Mutating a minibinder against bacterial hemerythrin

The starting design is an 81-residue minibinder that sits against the helices of a bacterial hemerythrin. Every structure and outcome described here is a computed prediction, and none has been measured in an assay.

Target sequence: MALIEWGTDLSVEVPAFDEQHKKLIDLLNQLHDAMLQRRGREVMGPLLDELLSYTNYHFAAEERAFDRFQYPECAKHMEEHRKLLATAQELKAKHDAGSLAITVEVMDFLKKWVAEHIRKCDKLYTAFFADKAVEG

Starting binder sequence: SKEKREKIRKLLIKLFEKAGYPDYMADIILDSKNPKILIEIFISQNKENKEIRKAFKETLKKVAEIDEDYKEQLKELYESD

Folding the sequences together gives this model.
């Protein structure tokens, strides 16, 4: 079963960011599938690296738009980005050290956090960016 | 119970807000079948902040007083120094 499926309920109505969210979700689903197939570190490690790298890229793209257009709630949003990124970095570090397995519980946590971040944090900027030329 | 869940939710929201996390983290913990592993991550993220570590311990003790399942799952996190 896919961990997350992108749908219109996750749209932030900014096409560039919707596409980036779809890619993030795809990477999460790939990591989840690899976990279900009991793939080893030679598969899980690179997938975690790719997820972390893309998360950082995506957050940077949003934060550039916040700065360029002076999004009023940018400070609070960027703080949540830092917390999510720091947690993902720690999960990767623990996994690489062998002290944490990427389990169903860890994947469920990541799924919920990403989905709620989009729903509760990213969607707040929908109206603000409606008349802006956001490139991603 | 619904009443116990709401009491615990309010405690967790207060804790997560103090630590700089969004309120929905409380719901993520409440829906988890293994909240200990998740809470350990948050404690680790804040290990250098004495005030936040104290807030975690105090909050987990209160949660344990409300719900016996949490008491058994989280005991090691609030009983250690």
């Amino acid at each position: 079963m896919a961990l997350i499926e992108w749908g219109t309920d996750l749209s932030v109505e900014v096409p560039a960011f919707d596409e980036q969210h779809k890619k993030l979700i795809d990477l999460l689903n790939q990591l989840h599938d690899a976990m279900l197939q009991r793939r080893g570190r030679e598969v899980m490690g690179p997938l975690l690296d790719e997820l972390l790298s893309y998360t950082n890229y995506h957050f940077a793209a949003e934060e550039r738009a916040f700065d360029r257009f002076q999004y009023p709630e940018c400070a609070k949003h960027m703080e949540e980005h830092r917390k999510l990124l720091a947690t993902a970095q720690e999960l990767k570090a623990k996994h690489d050290a062998g002290s944490l397995a990427i389990t169903v519980e860890v994947m469920d946590f990541l799924k919920k956090w990403v989905a709620e971040h989009i729903r509760k944090c990213d969607k707040l900027y929908t109206a603000f960016f409606a008349d802006k030329a956001v490139e991603g | 119970s619904k009443e116990k869940r709401e009491k615990i939710r309010k405690l967790l929201i207060k804790l997560f807000e103090k630590a700089g996390y969004p309120d929905y983290m409380a719901d993520i913990i409440l829906d988890s079948k293994n909240p200990k592993i998740l809470i350990e991550i948050f404690i680790s993220q804040n290990k250098e902040n004495k005030e936040i570590r104290k807030a975690f311990k105090e909050t987990l003790k209160k949660v344990a007083e409300i719900d016996e399942d949490y008491k058994e799952q989280l005991k090691e996190l609030y009983e250690s120094d």

The binder's second helix lays M25 and I28 against the target's W113, while its Y24 hydrogen-bonds to target E80 and W113. Binder I28, L38 and F42 gather around target F109. Along the third helix, I41 touches target L91, and S44 and Q45 hydrogen-bond to target E90. At the edges, binder A19 and Y21 meet target K83, P22 meets target E80, and N34 meets target E105.

1. Problem: What does F42I do in the binder's third helix? Solution: It gives a poorer predicted binder. The phenylalanine rests against target F109, whereas isoleucine finds no lasting partner, and binder Y24 loses its hydrogen bond to target W113. New contacts from binder D31 and I41 do not compensate. The shorter, branched side chain probably cannot reach far enough to replace the ring. The starting design remains the running best.

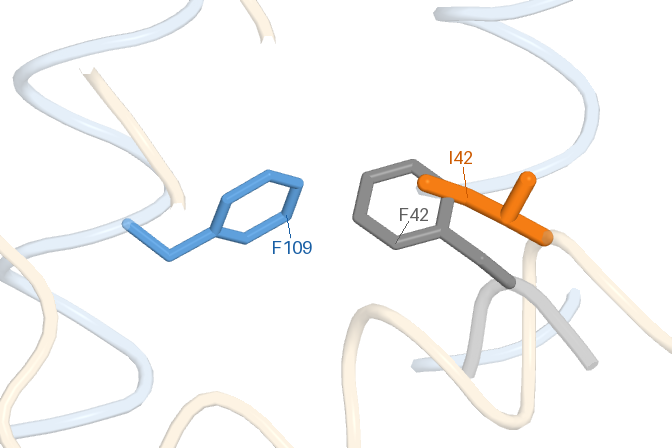
Binder mutation F42I beside target F109, with the old side chain in gray, the new one in orange and target residues in blue. In every panel, a dashed line is a polar contact in that particular model; the text goes by what most predictions agree on, which may be fewer bonds.

2. Problem: How does D31E/F42N, in the second and third helices, fare? Solution: Computed binding goes down sharply, and the binder can no longer be placed reliably. D31 only grazes target K112 in the running best, and glutamate keeps its charge. Replacing F42 with a small polar amide next to target F109 looks the likelier cause, though the two mutations are not separated.

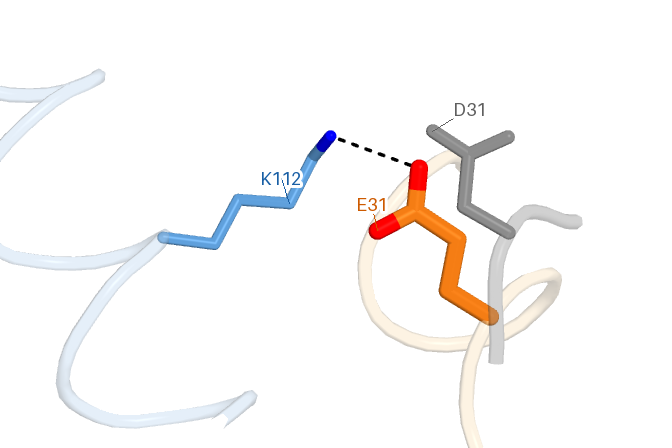
Binder mutation D31E near target K112.

3. Problem: What happens with M25L/K33R/Q45L, spanning those helices and the loop between them? Solution: The calculation favors this design. L25 keeps methionine's contact with target W113 and adds F109. L45 trades a hydrogen bond to target E90 for packing against A86, T87 and E90, while R33 merely brushes target E105. Binder P22 and F42 also gain contact with target W113. Broader nonpolar packing plausibly helps, but no single mutation can take the credit. All three carry forward in the new running best.

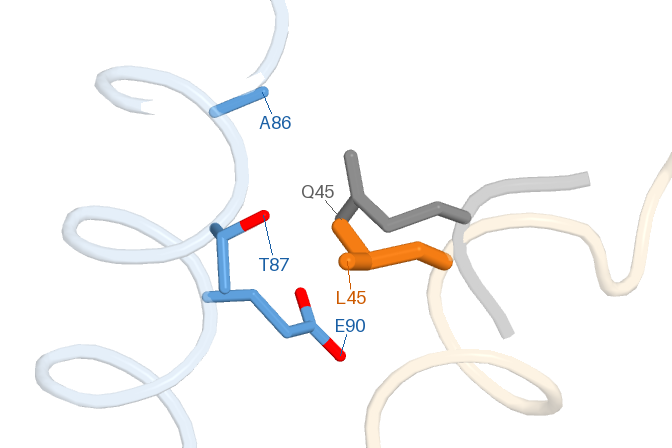
Binder mutation Q45L with target A86, T87 and E90.

4. Problem: What is the effect of I28V/L45Q, in the second and third helices? Solution: The pair is predicted to be damaging. Valine, a carbon shorter than isoleucine, still touches target F109 and K112 but loses W113. Q45 hydrogen-bonds to target E90 and the backbone of A86, yet gives up T87. Binder L25 also parts from target F109, and I37 from target L100. The added hydrogen bonds apparently do not repay the lost packing.

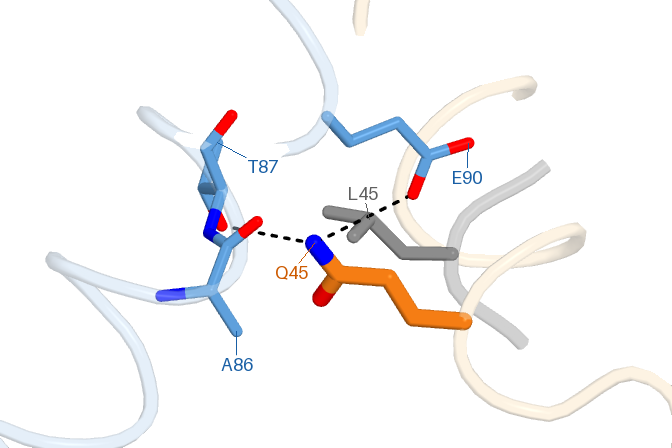
Binder mutation L45Q with target A86, T87 and E90.

5. Problem: How does the running best respond to L25Y/L45Q, in the same two helices? Solution: It becomes a much poorer predicted binder, with no dependable position on the target. The mutations remove the leucine lying against target F109 and W113 and the one covering target A86, T87 and E90. Both replacements are more polar, and this design alone cannot say which matters more.

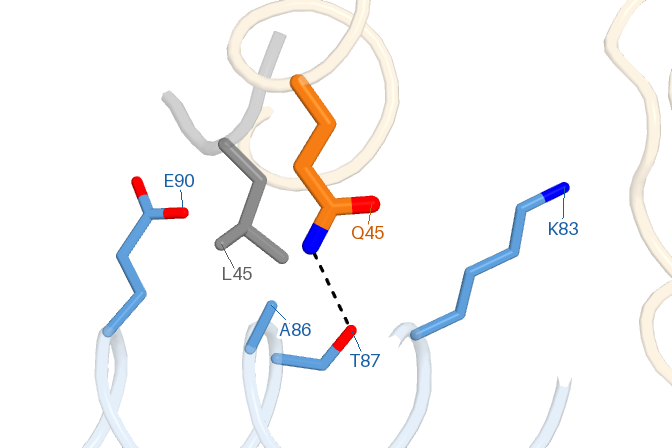
Binder mutation L45Q near target K83, A86, T87 and E90.

6. Problem: What comes of Y24W in the second helix? Solution: Computed binding goes down. Tryptophan still lies against target W113, E116 and K120, but it leaves E80 and makes neither of tyrosine's hydrogen bonds, to E80 or W113. Binder I37 also loses target L100. This spot seems to reward a ring with a well-placed hydroxyl over a larger ring.

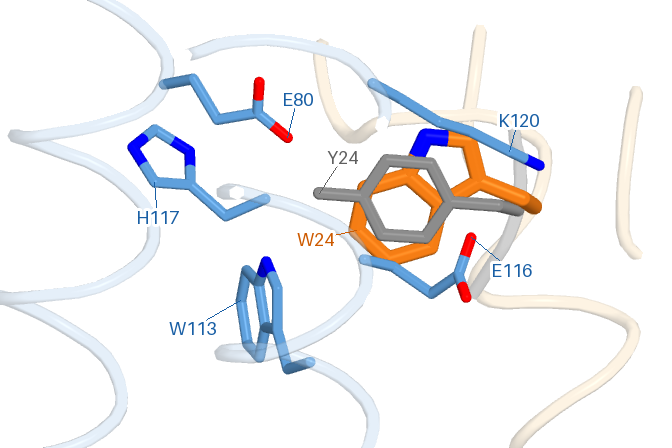
Binder mutation Y24W among target E80, W113, E116, H117 and K120.

7. Problem: What does L25Y do on its own? Solution: The calculation strongly disfavors it, and again no trustworthy complex emerges. This mutation is therefore enough to produce a collapse like that of design 5. Methionine and leucine both fit beside target W113, so a rigid ring with a polar tip may be too bulky or too costly to bury here.

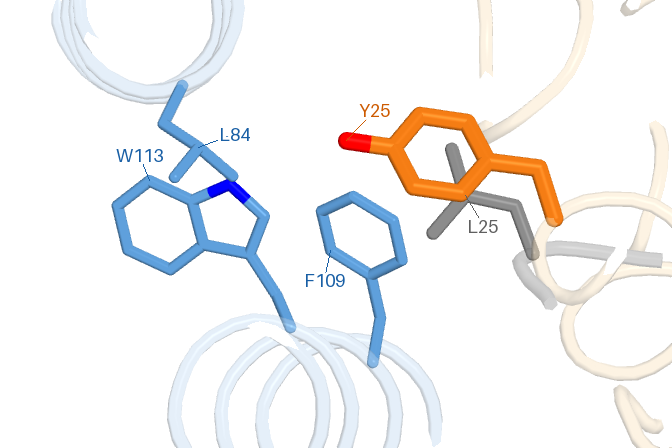
Binder mutation L25Y near target L84, F109 and W113.

8. Problem: Where does I28L/F42Y, in the second and third helices, leave the design? Solution: Computed binding drops a long way. L28 touches the same target residues as isoleucine: F109, K112 and W113. Y42 keeps target F109 but exchanges W113 for T87. Binder P22 also loses target W113, while I41 gains target E90. The added hydroxyl may sit badly in a nonpolar patch, but these modest shifts do not fully explain so large a fall, and I28L may share the blame.

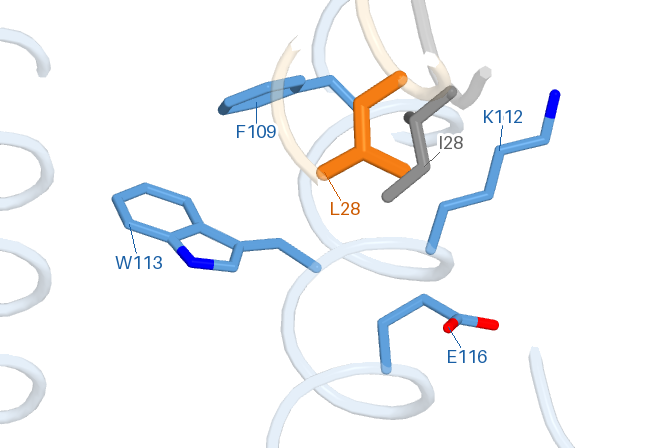
Binder mutation I28L with target F109, K112, W113 and E116.

9. Problem: How does P22K/I41E, in the first loop and the third helix, turn out? Solution: It is predicted to be severely damaging, leaving the binder's placement uncertain. In the running best, P22 rests against target E80 and W113, and I41 against target L91. Glutamate would put a charge beside that leucine and near acidic E90, while lysine removes proline's restraint on the loop. Either could be responsible.

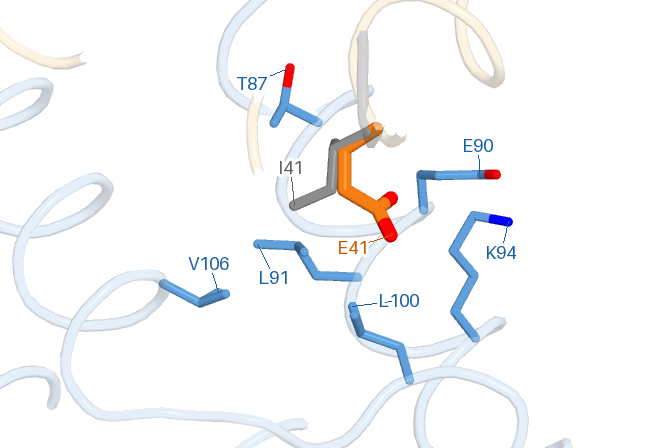
Binder mutation I41E, laid onto the earlier design's pose, with target T87, E90, L91, K94, L100 and V106.

10. Problem: What follows from Y24G/I41V/L45Y, across the second and third helices? Solution: The result is a far poorer predicted binder with no convincing docked position. Glycine deletes the side chain that bonds to target E80 and W113, and it tends to destabilize helices. Valine shortens the reach toward target L91, and tyrosine adds bulk over target A86, T87 and E90. Their separate costs are unknown.

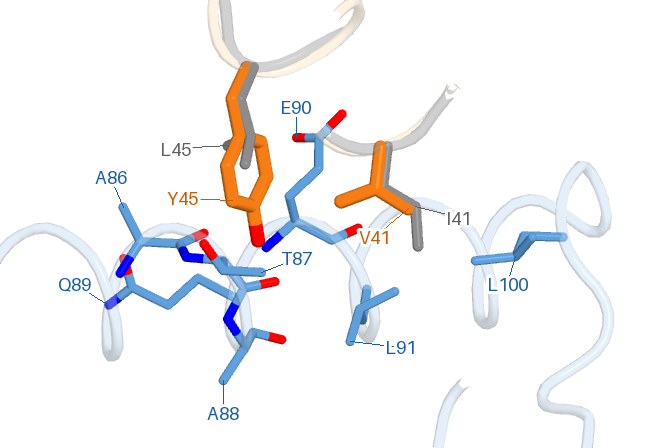
Binder mutations L45Y and I41V, laid onto the earlier design's pose, near target A86, T87, E90, L91 and L100.

11. Problem: What does the calculation make of I29L/L45G, in those same helices? Solution: Computed binding goes up. Binder position 29 loses its faint touch on target F109, G45 keeps only a trace of contact with target E90, and binder L25 loses target F109. The one gain is binder I41 against target E90, so the contacts do not explain the result. Leucine generally suits a helix better than isoleucine, which might contribute. Both mutations join the running best.

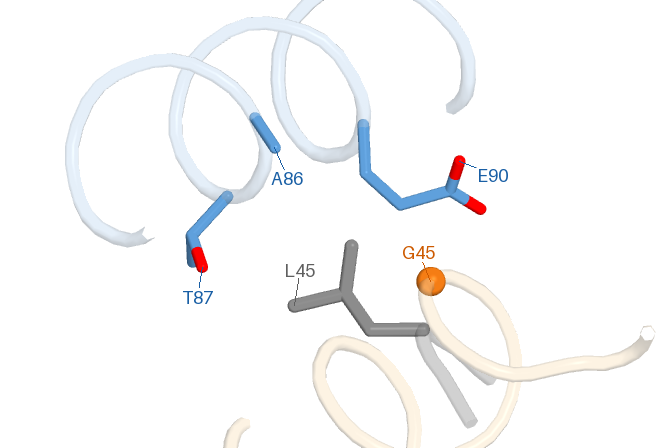
Binder mutation L45G with target A86, T87 and E90.

12. Problem: How does I41V/G45D play out in the third helix? Solution: This design is heavily disfavored by the calculation. V41 holds target E90 and L91 but no longer reaches L100. D45 hydrogen-bonds to target T87, yet sets its negative charge close to E90. Binder I28 shifts from target W113 to E116, although L25 regains target F109. Charge repulsion and thinner packing are both plausible causes.

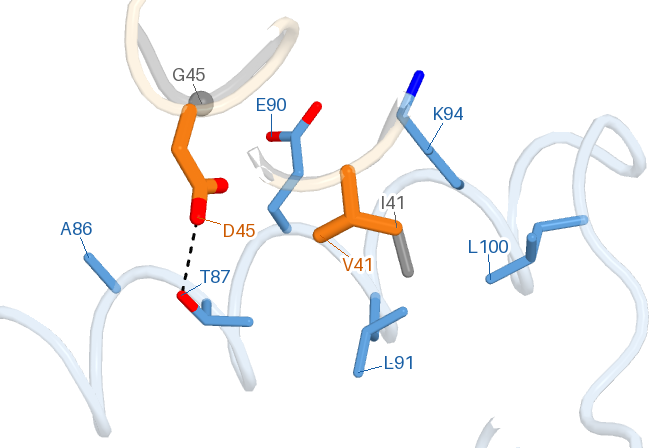
Binder mutations I41V and G45D with target A86, T87, E90, L91, K94 and L100.

13. Problem: What difference does L38F make in the third helix? Solution: It is predicted to be tolerated, with binding about unchanged. The ring keeps leucine's contact with target F109 and adds V106, while binder N34 loses target E105. The gain and loss may cancel. The running best keeps L38.

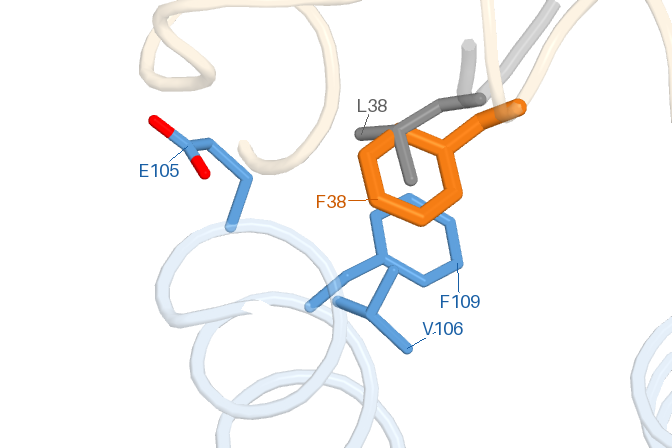
Binder mutation L38F beside target E105, V106 and F109.

14. Problem: How does D31N/S44R, in the second and third helices, compare with the running best? Solution: It is a poorer predicted binder. N31 drops aspartate's charge and its light touch on target K112. R44 gives up serine's hydrogen bond to target E90 and brings a positive charge near target K94, which probably repels it. Binder I28 loses target W113 and I41 loses target E90, though L25 gains target F109. Neither mutation is tested alone.

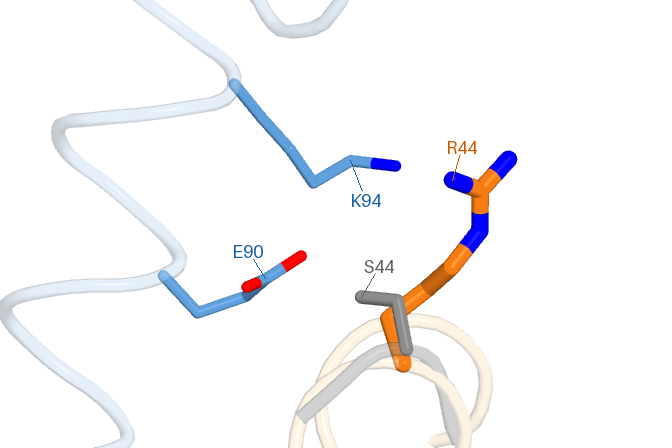
Binder mutation S44R near target E90 and K94.

15. Problem: What does S32N do in the loop after the second helix? Solution: The mutation is predicted to be advantageous. Serine only skims target E105, whereas the longer asparagine hydrogen-bonds to that residue's backbone. With no other mutation involved, this bond is the likely source of the gain. N32 carries forward in the running best.

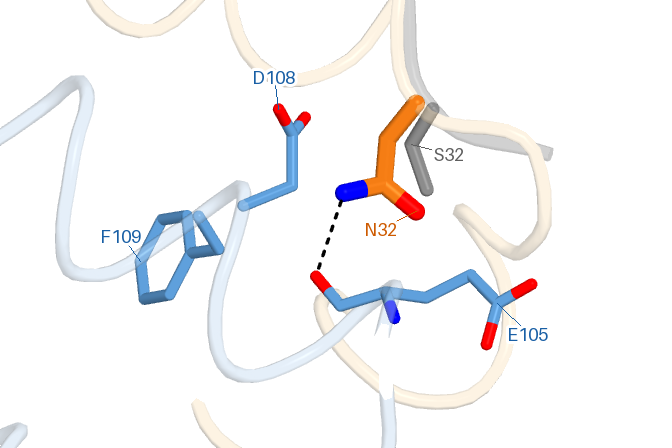
Binder mutation S32N with target E105, D108 and F109.

16. Problem: What is the outcome of L38F/G45L in the third helix? Solution: This is a better predicted binder. F38 now spreads across target T87, V106, F109 and L110, and L45 covers target A86, T87 and E90. Binder L25 and L29 gain target F109, and I37 gains target V106. L38F alone was neutral in design 13, so the benefit may come from L45 or from the combination, perhaps helped by N32. Both mutations are kept.

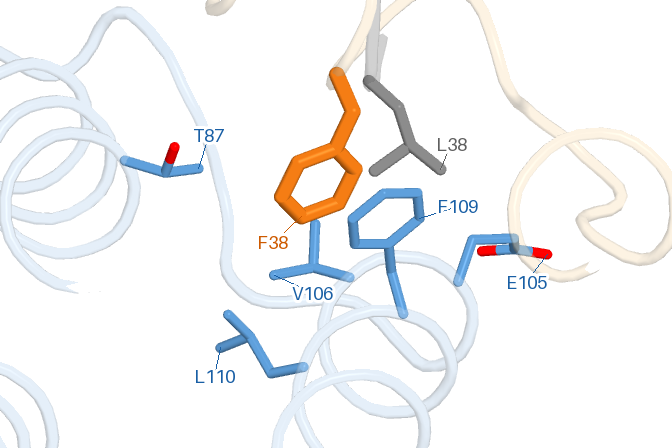
Binder mutation L38F with target T87, E105, V106, F109 and L110.

Design 16 is the best overall. It differs from the start by M25L/I29L/S32N/K33R/L38F/Q45L, its predicted binding is far better, and its interface is modelled with confidence.

Final binder sequence: SKEKREKIRKLLIKLFEKAGYPDYLADILLDNRNPKIFIEIFISLNKENKEIRKAFKETLKKVAEIDEDYKEQLKELYESD

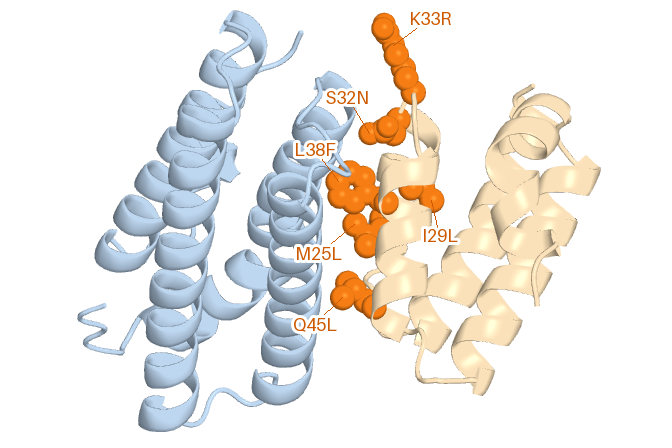
The final complex, with the target in pale blue, the binder in pale orange and side chains that differ from the start as orange spheres.

The predictions favor a close nonpolar fit around target F109 and W113, supplied by binder L25, I28 and F42, with L29 and F38 alongside. Binder I41 extends that surface to target L91. Leucine at binder position 45 suits target A86, T87 and E90, although glycine also appears in an improved design. Around this core, the favored polar groups are the hydroxyl of binder Y24 for target E80 and W113, S44 for target E90, and N32 for the backbone of target E105.

The calculation argues against tyrosine at binder position 25, tryptophan at 24 and isoleucine at 42. With less certainty, because these mutations came in combinations, it also disfavors polar groups at 42, valine at 28 or 41, acidic residues at 41 or 45 near target E90, and arginine at 44 near target K94.